Engineer: The target is the immunity protein WapI from Bacillus, with this sequence: MAKIKDDCIELELTPRRYQELDDDPFILSVFELLENKKAVVRDFSAVLLESEYKVLISGIETMIKGNQDSISLETIEPFLFLSIDQENGNYRIKIKIIFDDYKESKSNSNLFEINCNEEKLESFVTALKLNLENTKNPSKLP

The starting binder is: QRHPIKKLYDAFKKWGSKEELEIIKEVYEIGRDKKVSKELREGIRVMLYNAGKKVFNEKDFQAIKGDLVERMNKIIAIVRSQ

Folding the sequences together gives this model.
């Protein structure tokens, strides 16, 4: 599972498998967002493109190497704005959910922030890479 | 209805032409292209979301497809002219 959190906000965004043998570019995914341990999003059937995961992974790796101070990603389904900014080894992950239909409650905020160090970000990107690779070799999954 | 944009893609795959499926695929790429203005990218997502929410069967899809394809072709033309 690919999970990252601070004291207040927890994000899981885990690629699981391609949906079909046919030319379907969407990857079945877990998208879960917790605020103070309460589910804002709990979607075990979310769908993201492989290219969206690749952009996220490459972007995080570029930041960790010190070649960029910020990255952003806008996914199609769910419509998710995700950005990561770095200042002096402190990383701020912003998650914006545009449409209330993805949320467990319509009264919640649509902008969430995770503050973390480089070690947590490295663990997250490592988990993203491992899980994305496993979607290509489903016979090797436990 | 949690996945209206994916549902719309599936409708094009099931009931659209190959050409129409390629049109929506290109619009997906435009909607994620950082060289395209944020306003246009967000407008694309709202358009696709609202269209997907209207599609429950083939009849619903056929009812909205013509207008949607026309709008998508205009978006592609705008982007290609830049």
């Amino acid at each position: 599972m690919a999970k990252i959190k601070d004291d207040c906000i927890e994000l899981e965004l885990t690629p699981r498998r391609y949906q079909e043998l046919d030319d379907d570019p969407f990857i079945l995914s877990v998208f879960e967002l917790l605020e103070n341990k309460k589910a804002v999003v709990r979607d075990f059937s979310a769908v993201l493109l492989e290219s969206e995961y690749k952009v996220l992974i490459s972007g995080i790796e570029t930041m960790i190497k010190g070649n960029q101070d910020s990255i952003s990603l806008e996914t199609i389904e769910p419509f998710l704005f995700l950005s990561i900014d770095q200042e002096n080894g402190n990383y701020r992950i912003k998650i914006k959910i545009i449409f209330d239909d993805y949320k467990e409650s319509k009264s919640n905020s649509n902008l969430f922030e995770i503050n973390c160090n480089e070690e947590k970000l490295e663990s997250f990107v490592t988990a993203l890479k491992l899980n994305l690779e496993n979607t290509k070799n489903p016979s090797k999954l436990p | 209805q949690r996945h209206p944009i994916k549902k719309l893609y599936d409708a094009f795959k099931k009931w659209g032409s190959k050409e129409e499926l390629e049109i929506i695929k290109e619009v997906y790429e435009i909607g994620r292209d950082k060289k395209v203005s944020k306003e246009l990218r967000e407008g694309i997502r709202v358009m696709l979301y609202n269209a997907g929410k209207k599609v429950f069967n083939e009849k619903d899809f056929q009812a909205i497809k013509g207008d949607l394809v026309e709008r998508m072709n205009k978006i592609i033309a705008i982007v290609r002219s830049q």

Analyst: All structures and binding effects here come from computation rather than measurement.

Engineer: What happens with K6L and Y9F together, in the binder's first helix?

Analyst: They give a predicted loss, so the start remains the reference, the best design so far. Binder Lys6 forms a salt bridge with target Asp24 and rests against Phe26 and Val47, while binder Tyr9 hydrogen-bonds to the target's Asp23 backbone. Neither new side chain can make those polar links, but the variant cannot be placed reliably, and neither replacement can be blamed alone.

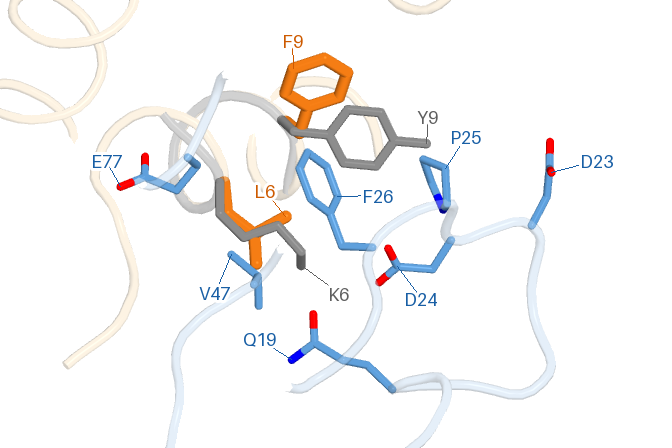
K6L and Y9F, overlaid on the reference pose near target Asp23, Asp24 and Phe26, with old side chains gray, new ones orange and target residues blue. Dashes in these pictures mark polar contacts in a single prediction; the text goes by what most predictions agree on, which may be fewer bonds.

Engineer: And K13R with K25R, in the first and second helices?

Analyst: The prediction is about level, and neither is kept. Both lysines only graze the target. Arg13 lies against target Leu21, Asp23 and Asp24, and Arg25 hydrogen-bonds to the Asp23 backbone. Losses elsewhere, including binder Arg2's bond to the target's Arg42 backbone, may offset these additions.

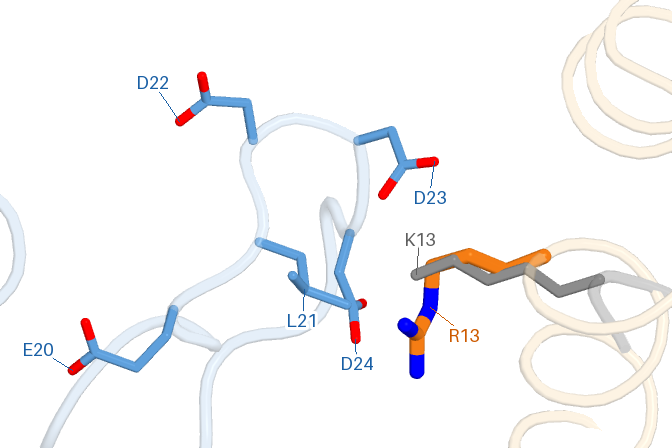
K13R beside target residues Glu20 through Asp24.

Engineer: What about H3Y, in the loop before the first helix?

Analyst: That is a large predicted gain, and it becomes the reference. His3 hydrogen-bonds to target Asp43 and the Ser45 backbone. Tyr3 gives up the Ser45 bond, keeps the Asp43 bond and the contact with Glu77, and extends over target Ala46, Val47 and Phe79. The larger ring probably buries more of this nonpolar patch while retaining a polar anchor.

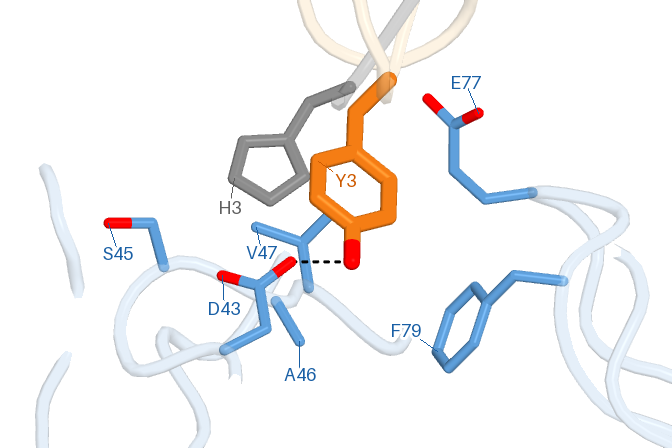
H3Y among target Asp43, Ser45, Ala46, Val47, Glu77 and Phe79.

Engineer: How does K13Y fare, in the first helix?

Analyst: It brings a predicted gain and is carried forward. Lys13 only brushes target Asp22, whereas Tyr13 settles against target Leu21. Arginine also reaches Leu21 in the earlier paired step, without benefit, so an aromatic ring may be the better partner for that leucine.

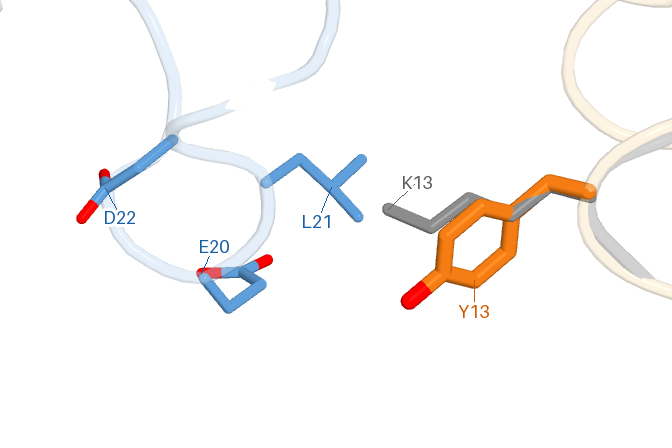
K13Y near target Glu20, Leu21 and Asp22.

Engineer: What does G31Y do in the second helix?

Analyst: It produces a predicted loss, so glycine stays. Gly31 scarcely meets target Ile76, while Tyr31 contacts Thr75 and Ile76 and bonds to the Thr75 backbone. However, binder Glu29 and Lys34 lose their hydrogen bonds to target Ser51 and Ser72. The added bulk may displace its neighbours.

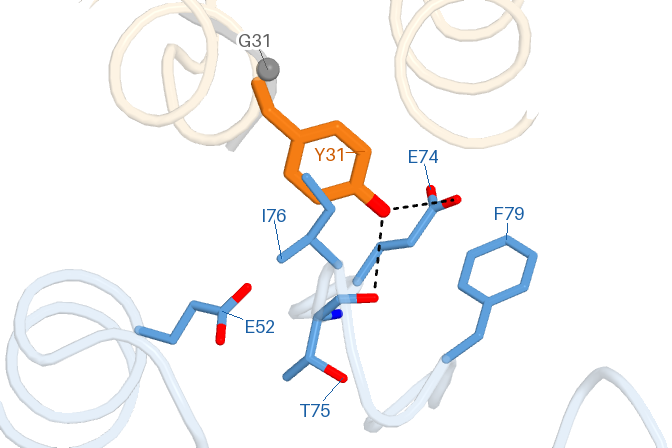
G31Y beside target Glu74, Thr75 and Ile76.

Engineer: And Y9R, in the first helix?

Analyst: The predicted loss is large. Tyr9 lies against target Asp24 and Pro25. Arg9 instead bridges to Asp22, bonds to the Asp24 backbone and touches Phe26, but binder Lys6 loses its salt bridge to target Asp24, which ends up near the binder's acidic Glu29. A positive charge looks suited to this acidic loop, yet it seems to upset the existing pairings.

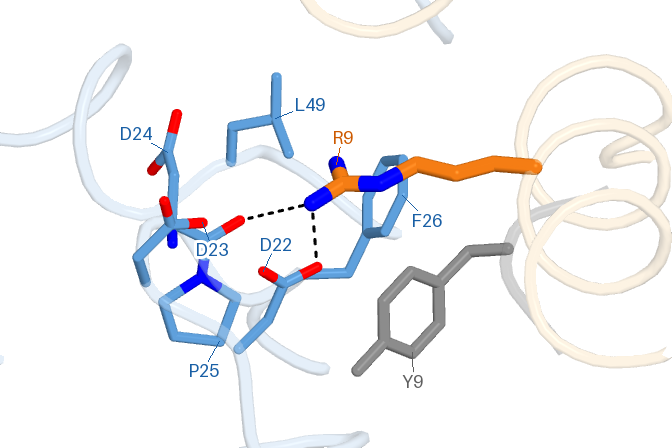
Y9R with target Asp22, Asp24, Pro25 and Phe26.

Engineer: What comes of I44F, in the third helix?

Analyst: A predicted loss, and the reference stands. Ile44 sits at the edge of target Ile76, and Phe44 finds no lasting target contact. Binder Lys25 also leaves target Pro25. The ring might disturb the binder's own packing, but the contacts don't settle the cause.

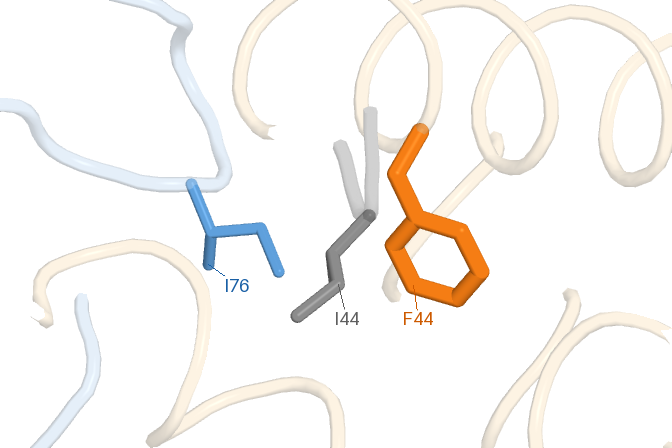
I44F near target Ile76.

Engineer: How about Y28L in the second helix with R45K in the third?

Analyst: Together they give a predicted gain, and both enter the reference. Leu28 keeps tyrosine's contacts with target Phe26 and Leu49 while dropping Pro25, and its smaller nonpolar side chain may fit that pair better. Lys45 keeps arginine's salt bridge to target Glu74 and contact with Ile76, trading a hydrogen bond to Tyr102 for one to the Thr75 backbone. This step alone cannot divide the credit.

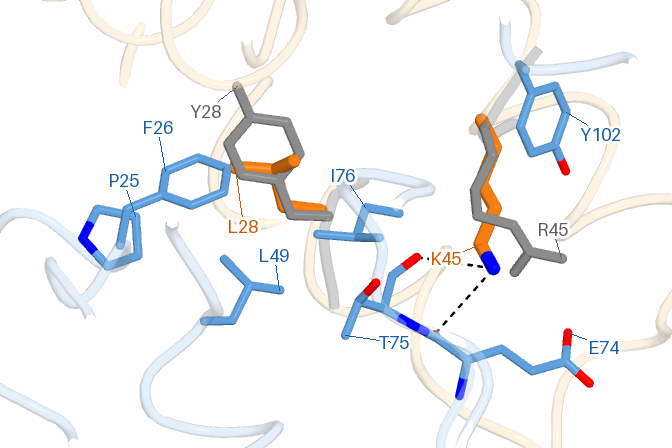
Y28L and R45K with target Phe26, Leu49, Glu74, Thr75 and Ile76.

Engineer: What about R41P, in the third helix?

Analyst: It causes a large predicted loss and is dropped. Arg41 forms a salt bridge with target Glu74, whereas proline has no stable target contact. Binder Lys34 and Lys45 also lose their hydrogen bonds to target Ser72 and Thr75. The missing charge may be responsible, as may proline's constraint on the helix backbone.

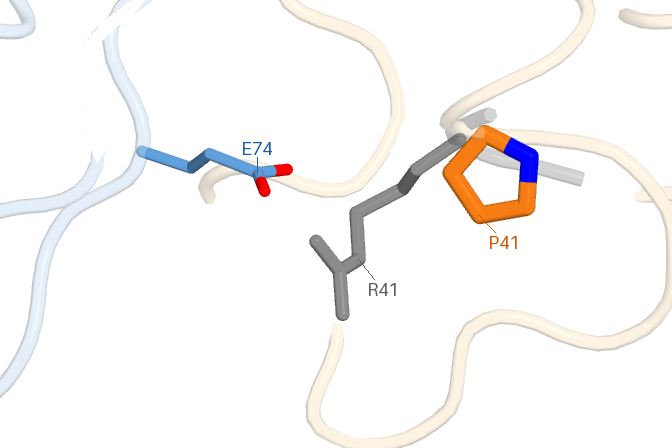
R41P beside target Glu74.

Engineer: And R2P, in the opening loop?

Analyst: Predicted binding hardly changes, so Arg2 stays. Its salt bridge to target Asp43 disappears, and proline supplies nothing in its place. A bridge this close to the chain's end may be too exposed or mobile to contribute much.

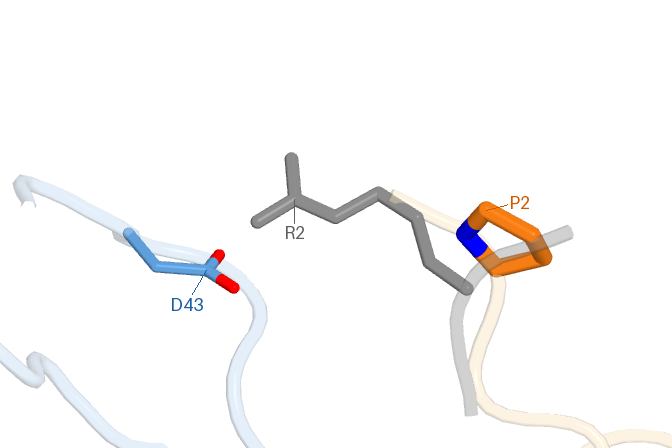
R2P beside target Asp43.

Engineer: What does G31Y do in the current reference, with Leu28 nearby?

Analyst: Here the predicted loss is large. Where glycine only skims target Ile76, tyrosine presses against it and bonds to the Glu74 backbone. Binder Glu29 again loses its bond to target Ser51, binder Arg32 leaves Leu49, and binder Lys34 loses its bond to the Ser72 backbone. Both steps suggest there is little room for a ring.

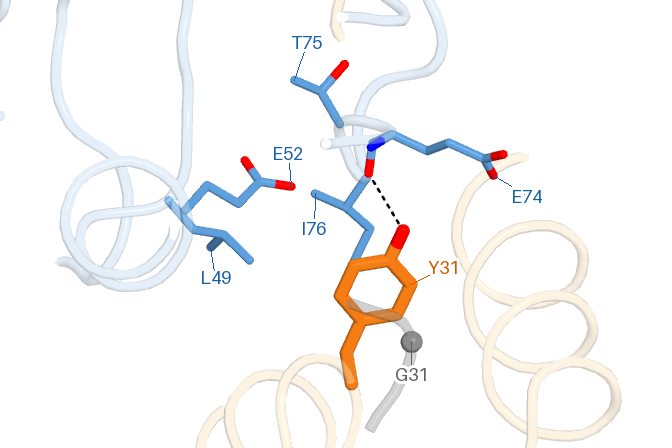
G31Y among target Leu49, Glu74, Thr75 and Ile76.

Engineer: How does P4N fare, at the start of the first helix?

Analyst: It is neutral in the prediction and is not adopted. Pro4 makes marginal contact with target Glu77, and Asn4 hydrogen-bonds to it through its own backbone. Unlike proline, asparagine has a backbone NH to donate, but the new bond brings no evident benefit.

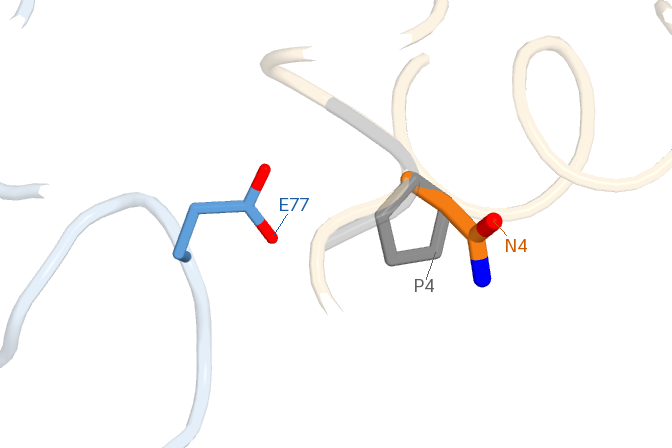
P4N next to target Glu77.

Engineer: What if K45R restores the third helix's original arginine?

Analyst: The predicted result is about the same, and lysine remains. Both residues bridge to target Glu74 and contact Ile76, with arginine exchanging the Thr75 backbone bond for contact with Pro78. Since either serves here, the earlier paired gain probably owes more to Y28L.

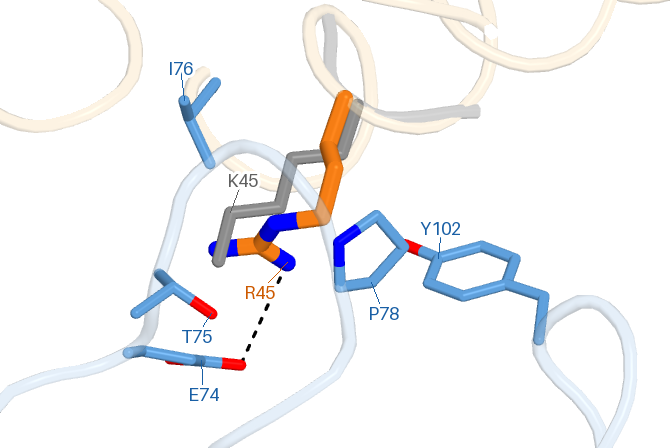
K45R with target Glu74, Thr75, Ile76 and Pro78.

Engineer: And K34A, in the loop after the second helix?

Analyst: No appreciable change is predicted, so the reference holds. Lys34 hydrogen-bonds to the side chain and backbone of target Ser72, and alanine keeps no regular target contact. Those bonds appear dispensable, so their disappearance alone is unlikely to explain the losses with G31Y or R41P.

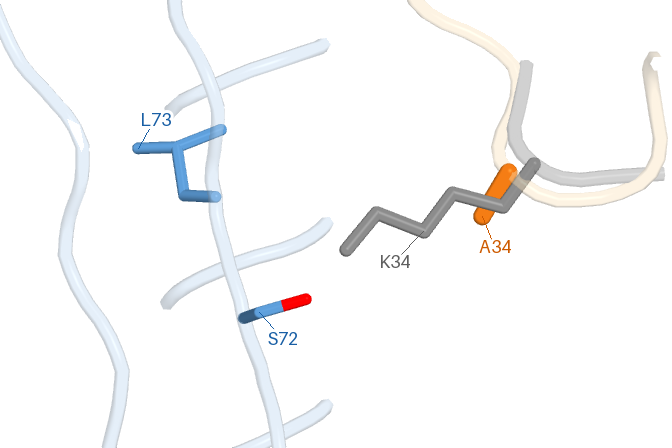
K34A near target Ser72 and Leu73.

Engineer: What happens with E29D and R32A, both in the second helix?

Analyst: The pair gives a large predicted loss. Glu29 and Arg32 both hydrogen-bond to target Ser51, and the arginine also lies along Leu49 and Glu52. The shorter Asp29 and Ala32 hardly reach that surface. Length seems to matter here, though the two effects cannot be separated.

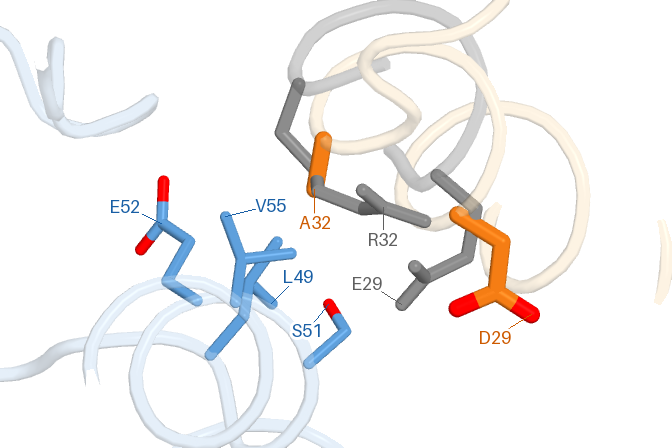
E29D and R32A facing target Leu49, Ser51, Glu52 and Val55.

Engineer: How about Y9E, in the first helix?

Analyst: A large loss is predicted, and tyrosine stays. Tyr9 spans target Asp24, Pro25 and Phe26, while Glu9 retains only Phe26 and puts a negative charge near an acidic loop. Binder Tyr3 and Tyr49 also lose contact with target Phe79 and Pro78. Since both charges fare poorly at position 9, the ring's fit against Pro25 is probably important.

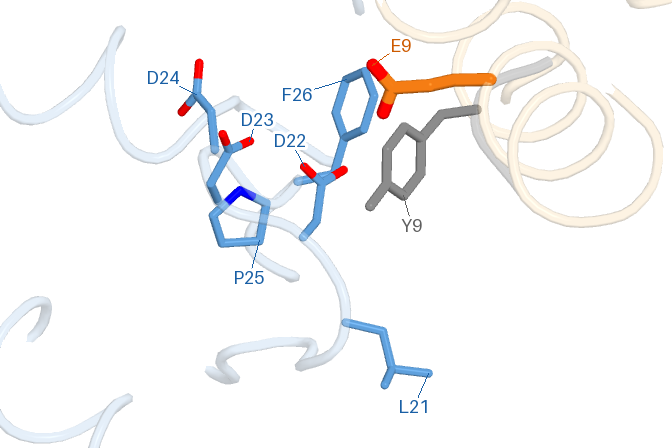
Y9E beside target residues Leu21 through Phe26.

Engineer: What does V46L do in the third helix?

Analyst: It leaves the prediction essentially unchanged and is not kept. Val46 touches target Tyr102, while leucine holds no consistent target contact. That interaction seems to contribute little.

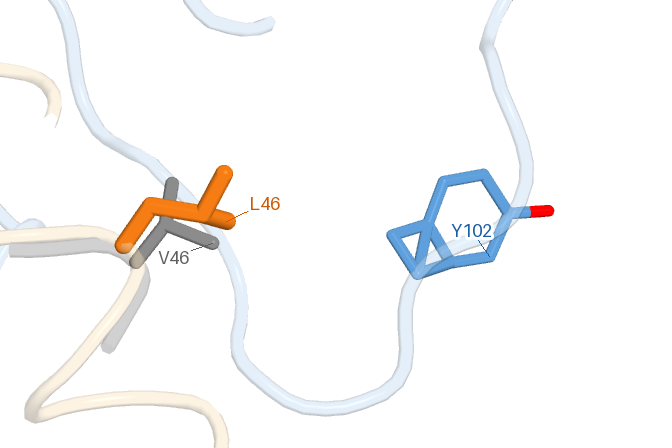
V46L near target Tyr102.

Engineer: And I5M, in the first helix?

Analyst: The prediction comes out even, so isoleucine remains. Both residues contact target Glu77 and bond to it through their backbone. Methionine also reaches target Ile76, but binder Lys45 loses its bond to the Thr75 backbone, and the extra nonpolar contact yields no net benefit.

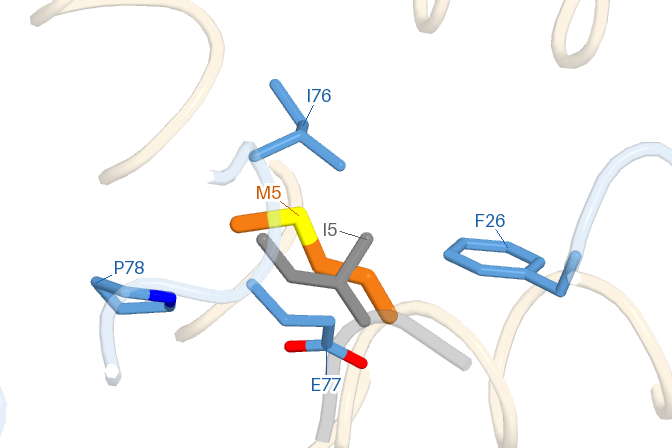
I5M among target Phe26, Ile76, Glu77 and Pro78.

Engineer: Which design is best overall?

Analyst: The one carrying H3Y, K13Y, Y28L and R45K, a large predicted gain over the start with a confidently modelled interface. Its sequence is: QRYPIKKLYDAFYKWGSKEELEIIKEVLEIGRDKKVSKELREGIKVMLYNAGKKVFNEKDFQAIKGDLVERMNKIIAIVRSQ

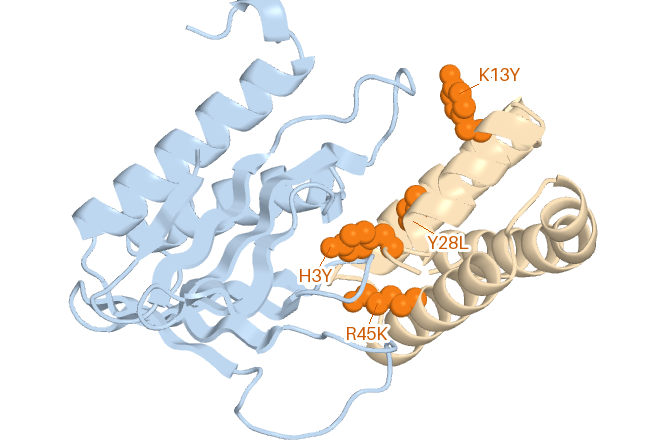
The final complex, with the target pale blue, the binder pale orange and the side chains changed by H3Y, K13Y, Y28L and R45K as orange spheres.

Engineer: What does this target want from a binder?

Analyst: The predictions favor aromatic and nonpolar side chains on the target's hydrophobic patches: Tyr3 over Ala46, Val47 and Phe79 with a bond to Asp43, Tyr9 against Pro25, Tyr13 against Leu21, and probably Leu28 against Phe26 and Leu49.

Around those, they favor long polar side chains. Binder Arg41 and either lysine or arginine at 45 pair with target Glu74, and binder Glu29 and Arg32 reach target Ser51. Binder Lys6 bridges to target Asp24, though the evidence for positions 6, 29 and 32 comes only from paired replacements. Binder positions 2, 4, 5, 34 and 46 tolerate the replacements tried.

The predictions argue against a bulky ring at binder positions 31 or 44, either charge at 9, proline at 41, shortening 29 and 32 together, and combining K6L with Y9F. They favor added contact when it preserves the main pairings around it.